Side-chain swaps in a minibinder for a bacterial acyl CoA:acetate/3-ketoacid CoA transferase

The starting design is a 65-residue minibinder that lays its first strand alongside a strand of this bacterial CoA transferase. No binding was measured, and every structure and effect described here is a computed prediction.

Target: MQSHADLIVDGAVVTVSSSSGMGCPDAVLAAIGERFQRAGHPQNITSIHPIAAGDMYGVKGIDHLAQPGLLAKVIAGSYPSGPSSMTPPLIWQMINDNAIPAWNLPSGILFDMHREAAAHRPGVLTQTGMDTYVDPLLQGGAMNEKAAQQSLVERVRFANDDWLFFPSTSQVAAIRAAGGDHSRYHCR

Starting design: SPPQLAIVVAYEGEEYILIRDNDVDSDDAAEDFPLFNFVTGEGDSEESRPLKREILRIVLHIPVN

Modelled complex:
Amino acid sequence: MQSHADLIVDGAVVTVSSSSGMGCPDAVLAAIGERFQRAGHPQNITSIHPIAAGDMYGVKGIDHLAQPGLLAKVIAGSYPSGPSSMTPPLIWQMINDNAIPAWNLPSGILFDMHREAAAHRPGVLTQTGMDTYVDPLLQGGAMNEKAAQQSLVERVRFANDDWLFFPSTSQVAAIRAAGGDHSRYHCR
Amino acid sequence: SPPQLAIVVAYEGEEYILIRDNDVDSDDAAEDFPLFNFVTGEGDSEESRPLKREILRIVLHIPVN
């Protein structure tokens, strides 16, 4: 009998969402993680969670996906803190060990990025977040070195002004280093 | 080809997977918003469409007129 976890393919962009007060889709996330352990697939997914999912009262949430080879990058508005667990969430271990790139973006921007993808548009062009941690001139939303070496958020000149561009969720899986051909000016 | 886009969501005690339909043209997206197929246990139908629309409205934070 085919499980619903089989629907998630290699390289997928997977948004983890719950409505306010409704909890986390923990059973589906567990099934995805268990299938990876059993069958080695899906591989190299990108996960997005606008609001932290799991890490309370036995709900693992996003930590079901926090496995090497399964998760290739993570983008979130907030991450599980672990107040009810004796051990830190696995996702934090992966981030701190620089095992995968991780970003923090405002939840409103993440929702906007999903709306762009739903409408087959390229992304969000806005001045929101300029001169803050999401600005590429500062941190670009990066939470570790691997994320800092990639251009998720870009600065763009448009209409004689500077803007931030946040790619739609359909574009985030294949992000490349912004200065790939010019990286010598960014190297240490 | 574009990557698969999926939404995994908990809504009213149930869990759902929605997969974006890459073949839907923009006119359908503007009027009916059928960008994601409802794949957990059943495909799209007239009976499931209101539930799919409500889930997507919540997930995408789209106002309902």
């Amino acid at each position: 009998m085919q499980s619903h976890a089989d629907l998630i393919v290699d390289g997928a962009v997977v948004t983890v969402s719950s409505s306010s007060g409704m909890g986390c889709p923990d059973a589906v996330l567990a099934a995805i993680g268990e299938r990876f352990q059993r069958a080695g697939h899906p591989q190299n997914i990108t996960s997005i969670h606008p609001i932290a999912a799991g890490d309370m009262y036995g709900v693992k949430g996003i930590d079901h996906l926090a496995q090497p080879g399964l998760l290739a990058k993570v983008i979130a508005g907030s991450y599980p803190s672990g107040p009810s667990s004796m051990t830190p969430p696995l996702i934090w271990q992966m981030i701190n060990d620089n095992a995968i790139p991780a970003w923090n973006l405002p939840s409103g921007i993440l929702f906007d990025m999903h709306r762009e993808a739903a409408a087959h548009r390229p992304g969000v062009l806005t001045q929101t977040g300029m001169d803050t941690y999401v600005d590429p001139l500062l941190q670009g939303g990066a939470m570790n070195e691997k994320a800092a070496q990639q251009s998720l958020v870009e600065r763009v000149r448009f209409a004689n002004d500077d803007w931030l561009f946040f790619p739609s969720t359909s574009q985030v899986a294949a992000i490349r280093a912004a200065g790939g051909d010019h990286s010598r000016y960014h190297c240490r | 080809s574009p990557p698969q886009l999926a939404i995994v969501v908990a809504y009213e005690g149930e869990e759902y997977i929605l997969i974006r339909d890459n073949d839907v043209d923009s006119d359908d997206a503007a009027e009916d918003f059928p960008l994601f197929n409802f794949v957990t246990g059943e495909g799209d139908s007239e009976e499931s469409r209101p539930l799919k629309r409500e889930i997507l409205r919540i997930v995408l934070h789209i106002p309902v007129n």

Binder Gln4, Ala6, Val8 and Ala10 form backbone hydrogen bonds with target Val13, Thr15 and Ser17. From the second strand, binder Glu15 hydrogen-bonds to the backbone of target Asp26, Ala27 and Val28, while binder Leu60 and His61 meet the target helix bearing Phe111 and His114. Each mutant is built on and compared with the template, the best design up to that point.

Of the two, the starting template and the Phe36Ala mutant, the better predicted binder is the mutant. On the third strand, Phe36 only grazes target Ala118, whereas Ala36 rests against target His4. Binder Ala6 also gains contact with target Ile8 and Val14, and binder Asp32 hydrogen-bonds to target His120. The change of partner suggests that this strand settles differently against the target. The mutant becomes the template.

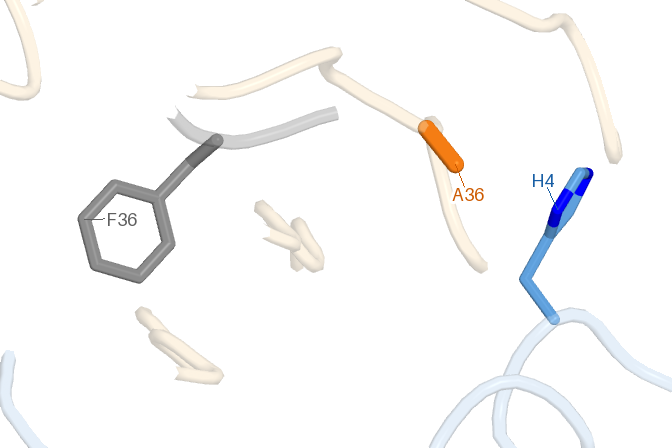
Phe36Ala beside target His4, with the old binder laid onto the new pose, the old side chain gray, the new one orange and target residues blue. Throughout, dashed lines are the polar contacts of just the one model drawn; the text goes by what most predictions agree on, which may be fewer bonds.

Under Ala36Tyr with His61Gly, predicted affinity hardly moves. Tyr36 keeps target His4 and extends to target Leu7, while the loop swap at 61 removes the side chain that lay against target Phe111. A gain and a loss may cancel, although the pair cannot show this. The template is retained.

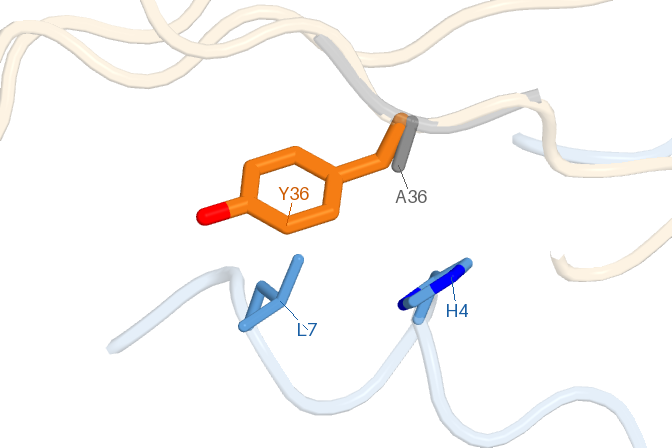
Ala36Tyr with target His4 and Leu7.

In our calculations, Val39Asp is predicted to weaken binding. Neither side chain makes a lasting target contact from this loop, yet binder Ala6 loses target Ile8 and Val14. The effect is presumably indirect, and the swap is dropped.

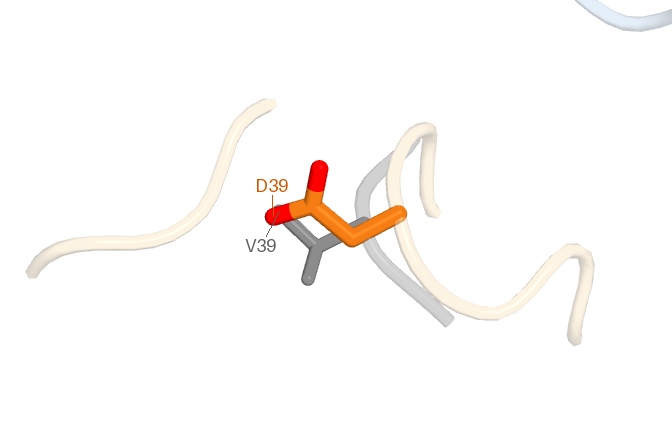
Val39Asp, with no target residue near enough to draw.

In the presence of Ala6Thr and Tyr11His, modelled binding appears greatly diminished. Both lie on the first strand. Thr6 retains the contacts of alanine, and His11 adds a hydrogen bond to target Ser19, which tyrosine simply leans on. Farther away, binder Asp32, Ala36 and Phe38 lose target His120, His4 and Ala27, respectively. Threonine's branch might displace the binder, but either swap could be responsible, and neither is kept.

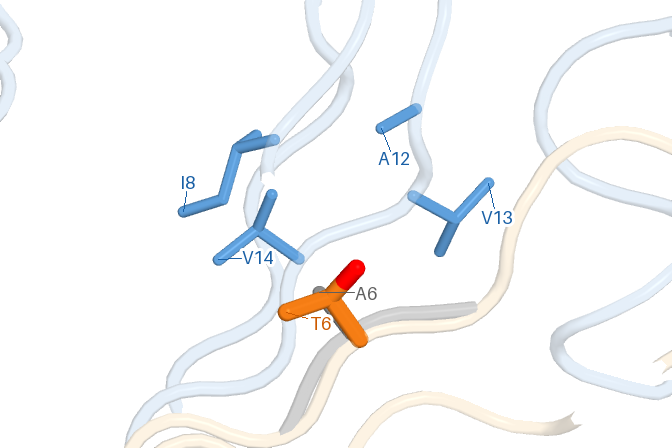
Ala6Thr among target Ile8, Ala12, Val13 and Val14.

Relative to the template, Asn22Asp is expected to bind worse. This loop residue goes from no persistent contact to brushing target His120, while binder Asp32 loses its hydrogen bond to that histidine. The added negative charge may disturb an already acidic loop. The template stands.

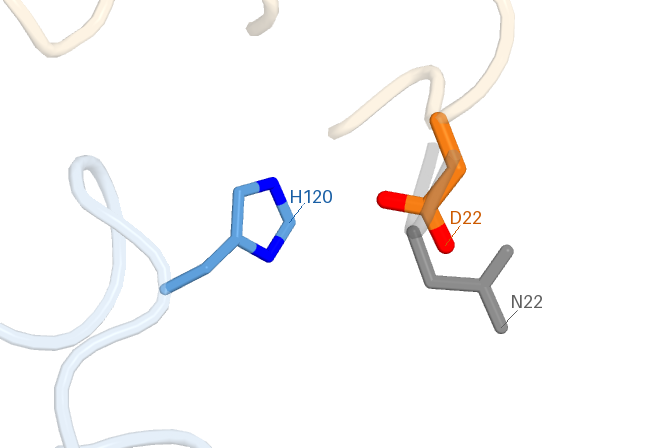
Asn22Asp near target His120, with the old binder laid onto the new pose.

Between the template and the mutant carrying Ala36Ser and Ile62Asn, the better predicted binder is the template. Ser36 lets go of target His4. In the tail, Ile62 lies against target His114 and Ala118, whereas Asn62 only skims target Phe111. Both swaps replace a nonpolar contact with a polar group that finds no firm partner, so either may contribute. Both are discarded.

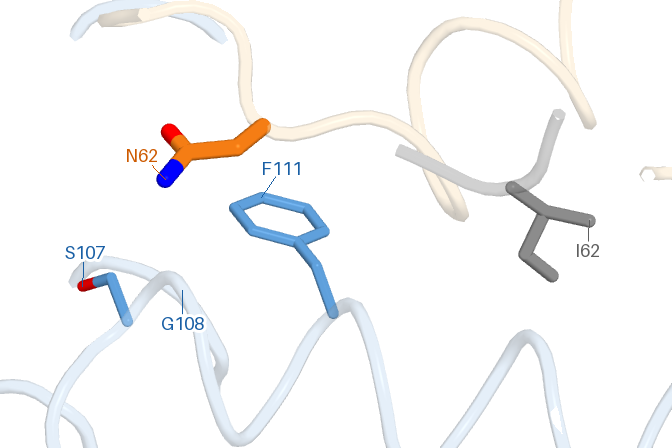
Ile62Asn with target Ser107, Gly108 and Phe111, the old binder laid onto the new pose.

Under Ser26Glu with Ile62Thr, computed affinity moves downward. The loop residue at 26 gives up a marginal contact with target His120, and Thr62 holds neither target His114 nor Ala118. Position 62 again seems to need a larger hydrophobic side chain, though it is not tested alone. The template is unchanged.

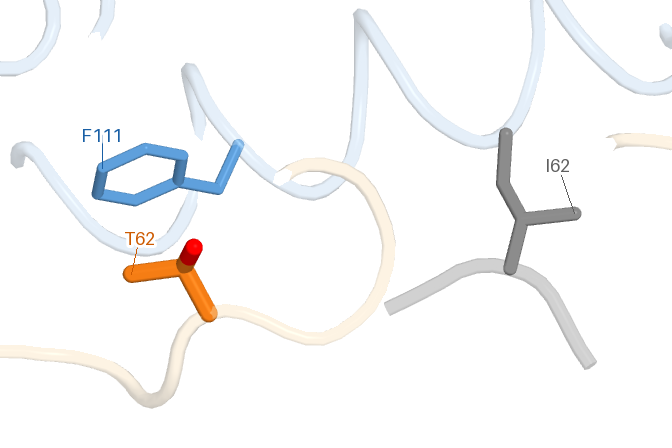
Ile62Thr near target Phe111, with the old binder laid onto the new pose.

The calculations predict that Ala36Glu leaves binding about the same. Glu36 preserves the contact with target His4 and adds a hydrogen bond to it. That bond may only repay the cost of drawing a carboxylate out of water. Ala36 stays in the template.

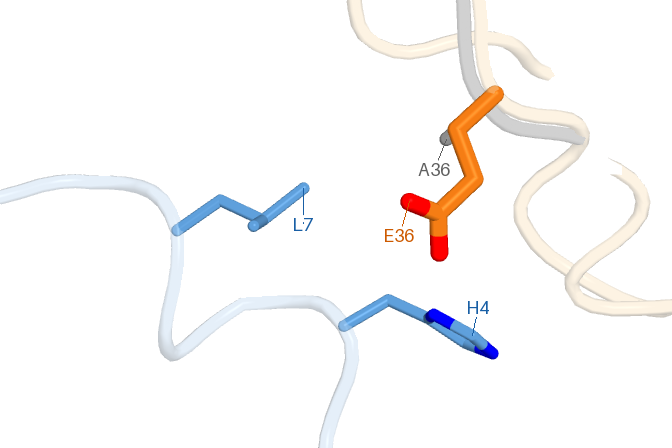
Ala36Glu with target His4 and Leu7.

With Val8Ile and Ala10Glu present, predicted binding appears diminished. Both first-strand residues keep their backbone bonds. Ile8 adds target Val14 to its neighbours Pro25 and Val28, and Glu10, still against target Cys24 and Pro25, gains side-chain hydrogen bonds to target Ser19. However, binder Pro3 and Leu5 lose target Ser170, hinting that extra bulk shifts the strand. Neither swap is carried forward.

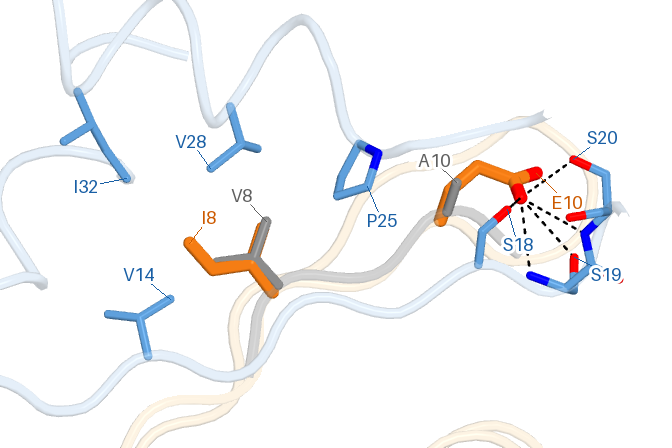
Val8Ile and Ala10Glu among target Val14, Ser18, Ser19, Ser20, Pro25, Val28 and Ile32.

Relative to the template, Gln4Glu with Val24Pro is predicted to bind far worse. Just before the first strand, Gln4 hydrogen-bonds through its side chain to the backbone of target Leu7 and Val9. Glu4 loses these bonds, plausibly because a carboxylate cannot donate hydrogen bonds as an amide does. Pro24 loses a faint contact with target His120 and may also strain its loop. The pair is set aside.

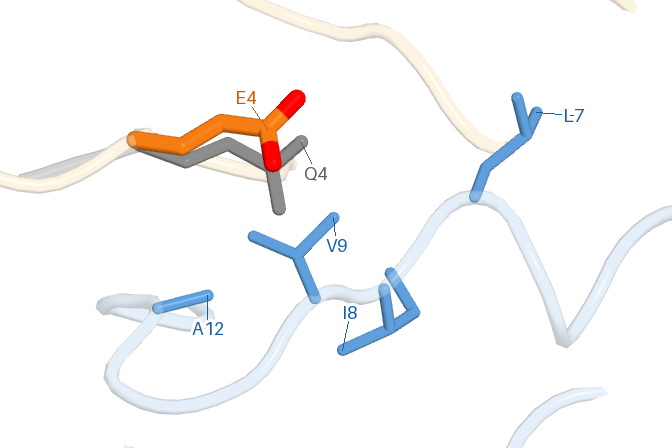
Gln4Glu with target Leu7, Ile8, Val9 and Ala12.

Of the template and the mutant carrying Ala30Val and Ala36Tyr, the better predicted binder is the mutant. Tyr36 again spans target His4 and Leu7, where alanine reaches only the histidine. Loop position 30 stays clear of the target as either residue. The added aromatic contact is a plausible benefit, but tyrosine brought no net gain alongside His61Gly, and an indirect role for Val30 remains possible. Both swaps enter the template.

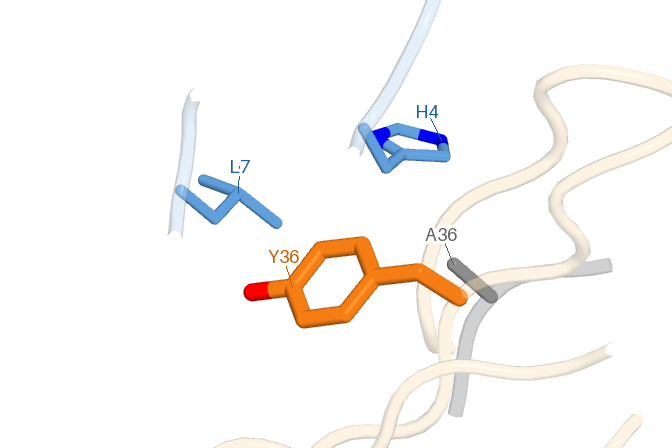
Ala36Tyr beside target His4 and Leu7.

Under Ala10Ser, predicted affinity falls sharply. Ser10 keeps the backbone bonds to target Ser17 and Ser19, stays against target Cys24 and Pro25, and adds target Ser18, while binder Ile62 loses target His114 and Ala118. The local contacts do not explain the drop, though a hydroxyl may be poorly accommodated where a methyl group fits. Alanine is retained.

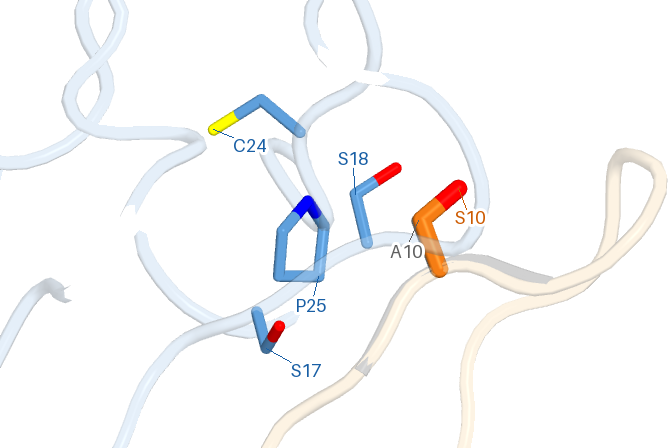
Ala10Ser among target Ser17, Ser18, Cys24 and Pro25.

In the model, Leu5Ile with Leu60Val is predicted to weaken binding severely. On the first strand, Ile5 trades target Val13 for Ser170. In the binder's helix, Leu60 lightly contacts target Ser17, Phe111 and His114, whereas Val60 merely brushes target Leu7. Both swaps move a branch closer to the backbone, so shape may matter as much as hydrophobicity. Both leucines stay.

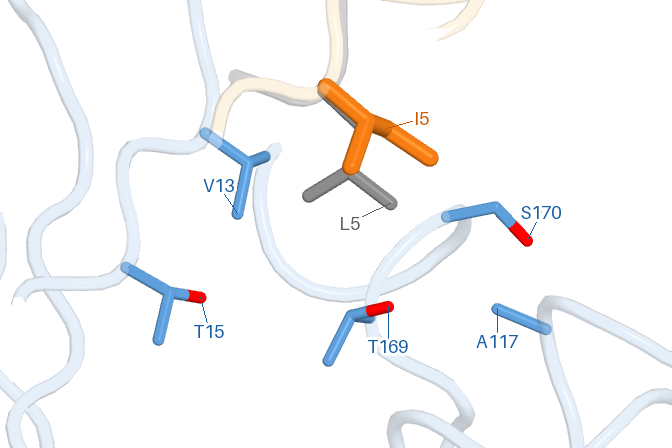
Leu5Ile with target Val13, Thr15, Ala117, Thr169 and Ser170.

In the presence of Ser1Pro and Ala10Lys, modelled binding appears much diminished. The terminal residue is free of the target in both forms. Lys10 remains near target Cys24 and Pro25 and reaches Gly23, but forfeits the backbone bonds to target Ser17 and Ser19. This broken pairing makes lysine the likelier cause, and the mutant is dropped.

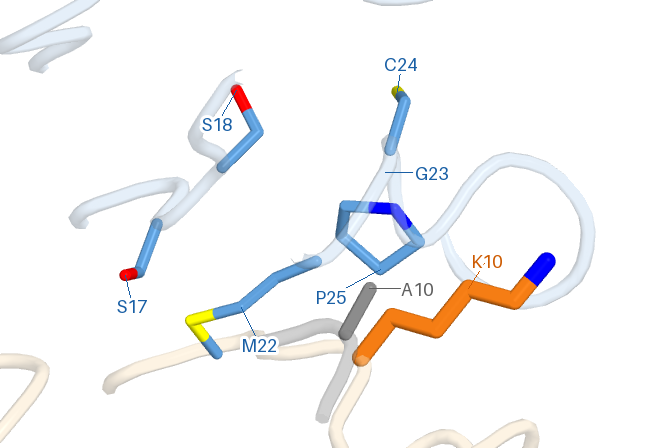
Ala10Lys among target Ser17, Ser18, Met22, Gly23, Cys24 and Pro25.

Relative to the template, Gly43Ala is expected to bind worse. Neither residue engages the target, although binder Phe33 loses target Ala118 and binder Val59 loses target Ser18. The loop may need a backbone shape that glycine adopts more easily, but the contacts cannot settle this. Glycine is kept.

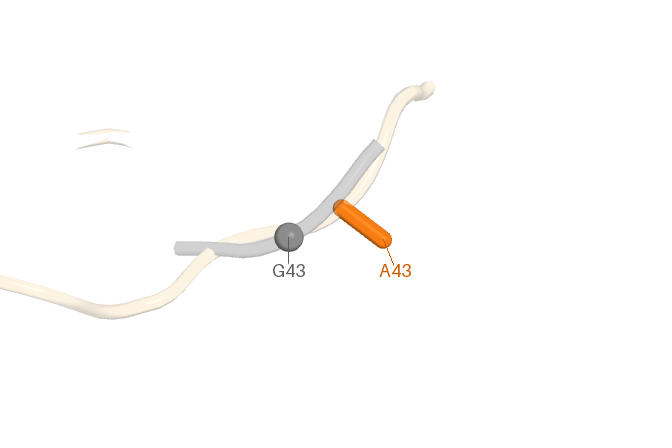
Gly43Ala, with no target residue within drawing range.

Of the template and the Ala10Leu mutant, the template is by far the better predicted binder. Leu10 retains the backbone pairing and adds target Ser18 and Gly23, but binder Tyr36 loses target His4 and Leu7. Since a hydrophobic replacement fares poorly too, along with the polar and charged ones, the site probably has little room beyond a methyl group. The swap is not adopted.

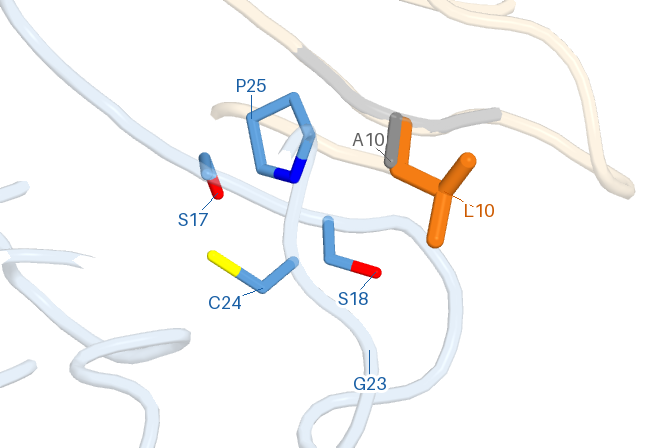
Ala10Leu among target Ser17, Ser18, Gly23, Cys24 and Pro25.

The best design overall carries Ala30Val and Phe36Tyr, the latter reached by way of alanine. It is predicted to bind far better than the starting design, and its interface is modelled with confidence.

Final design: SPPQLAIVVAYEGEEYILIRDNDVDSDDAVEDFPLYNFVTGEGDSEESRPLKREILRIVLHIPVN

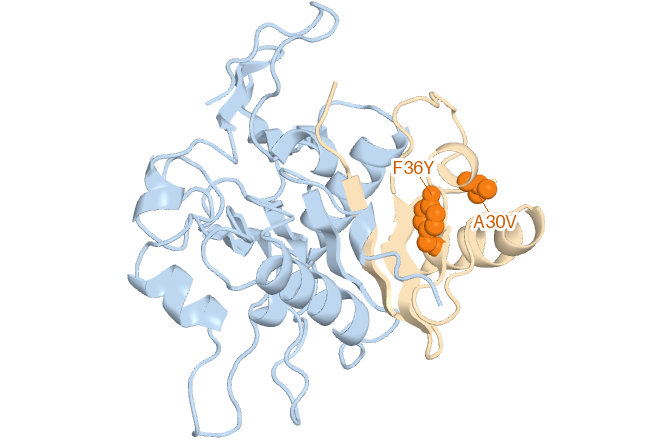
The final complex, with the target pale blue, the binder pale orange and side chains that differ from the start as orange spheres.

For this target, the predictions favor a binder strand that pairs through its backbone with target Val13, Thr15, Ser17 and Ser19. The clearest preference is for alanine at binder position 10, against target Cys24 and Pro25, where serine and leucine are each very costly alone. Paired swaps suggest, less firmly, keeping the amide of Gln4, the shape of Leu5, compact side chains at 6 and 8, and hydrophobic Ile62 against target His114 and Ala118. Binder Glu15 holds the backbone of target Asp26 to Val28 in both the starting and final designs, but was never varied.

Position 36 accepts varied chemistry, and its favored residues all reach target His4, with tyrosine, accompanied by Val30, also covering target Leu7. The predictions disfavor aspartate at binder positions 22 and 39 and alanine at 43, although these loop sites have little or no target contact. They also caution against enlarging residues on the pairing strand for extra contacts or hydrogen bonds, since such local gains repeatedly accompany losses elsewhere in the interface.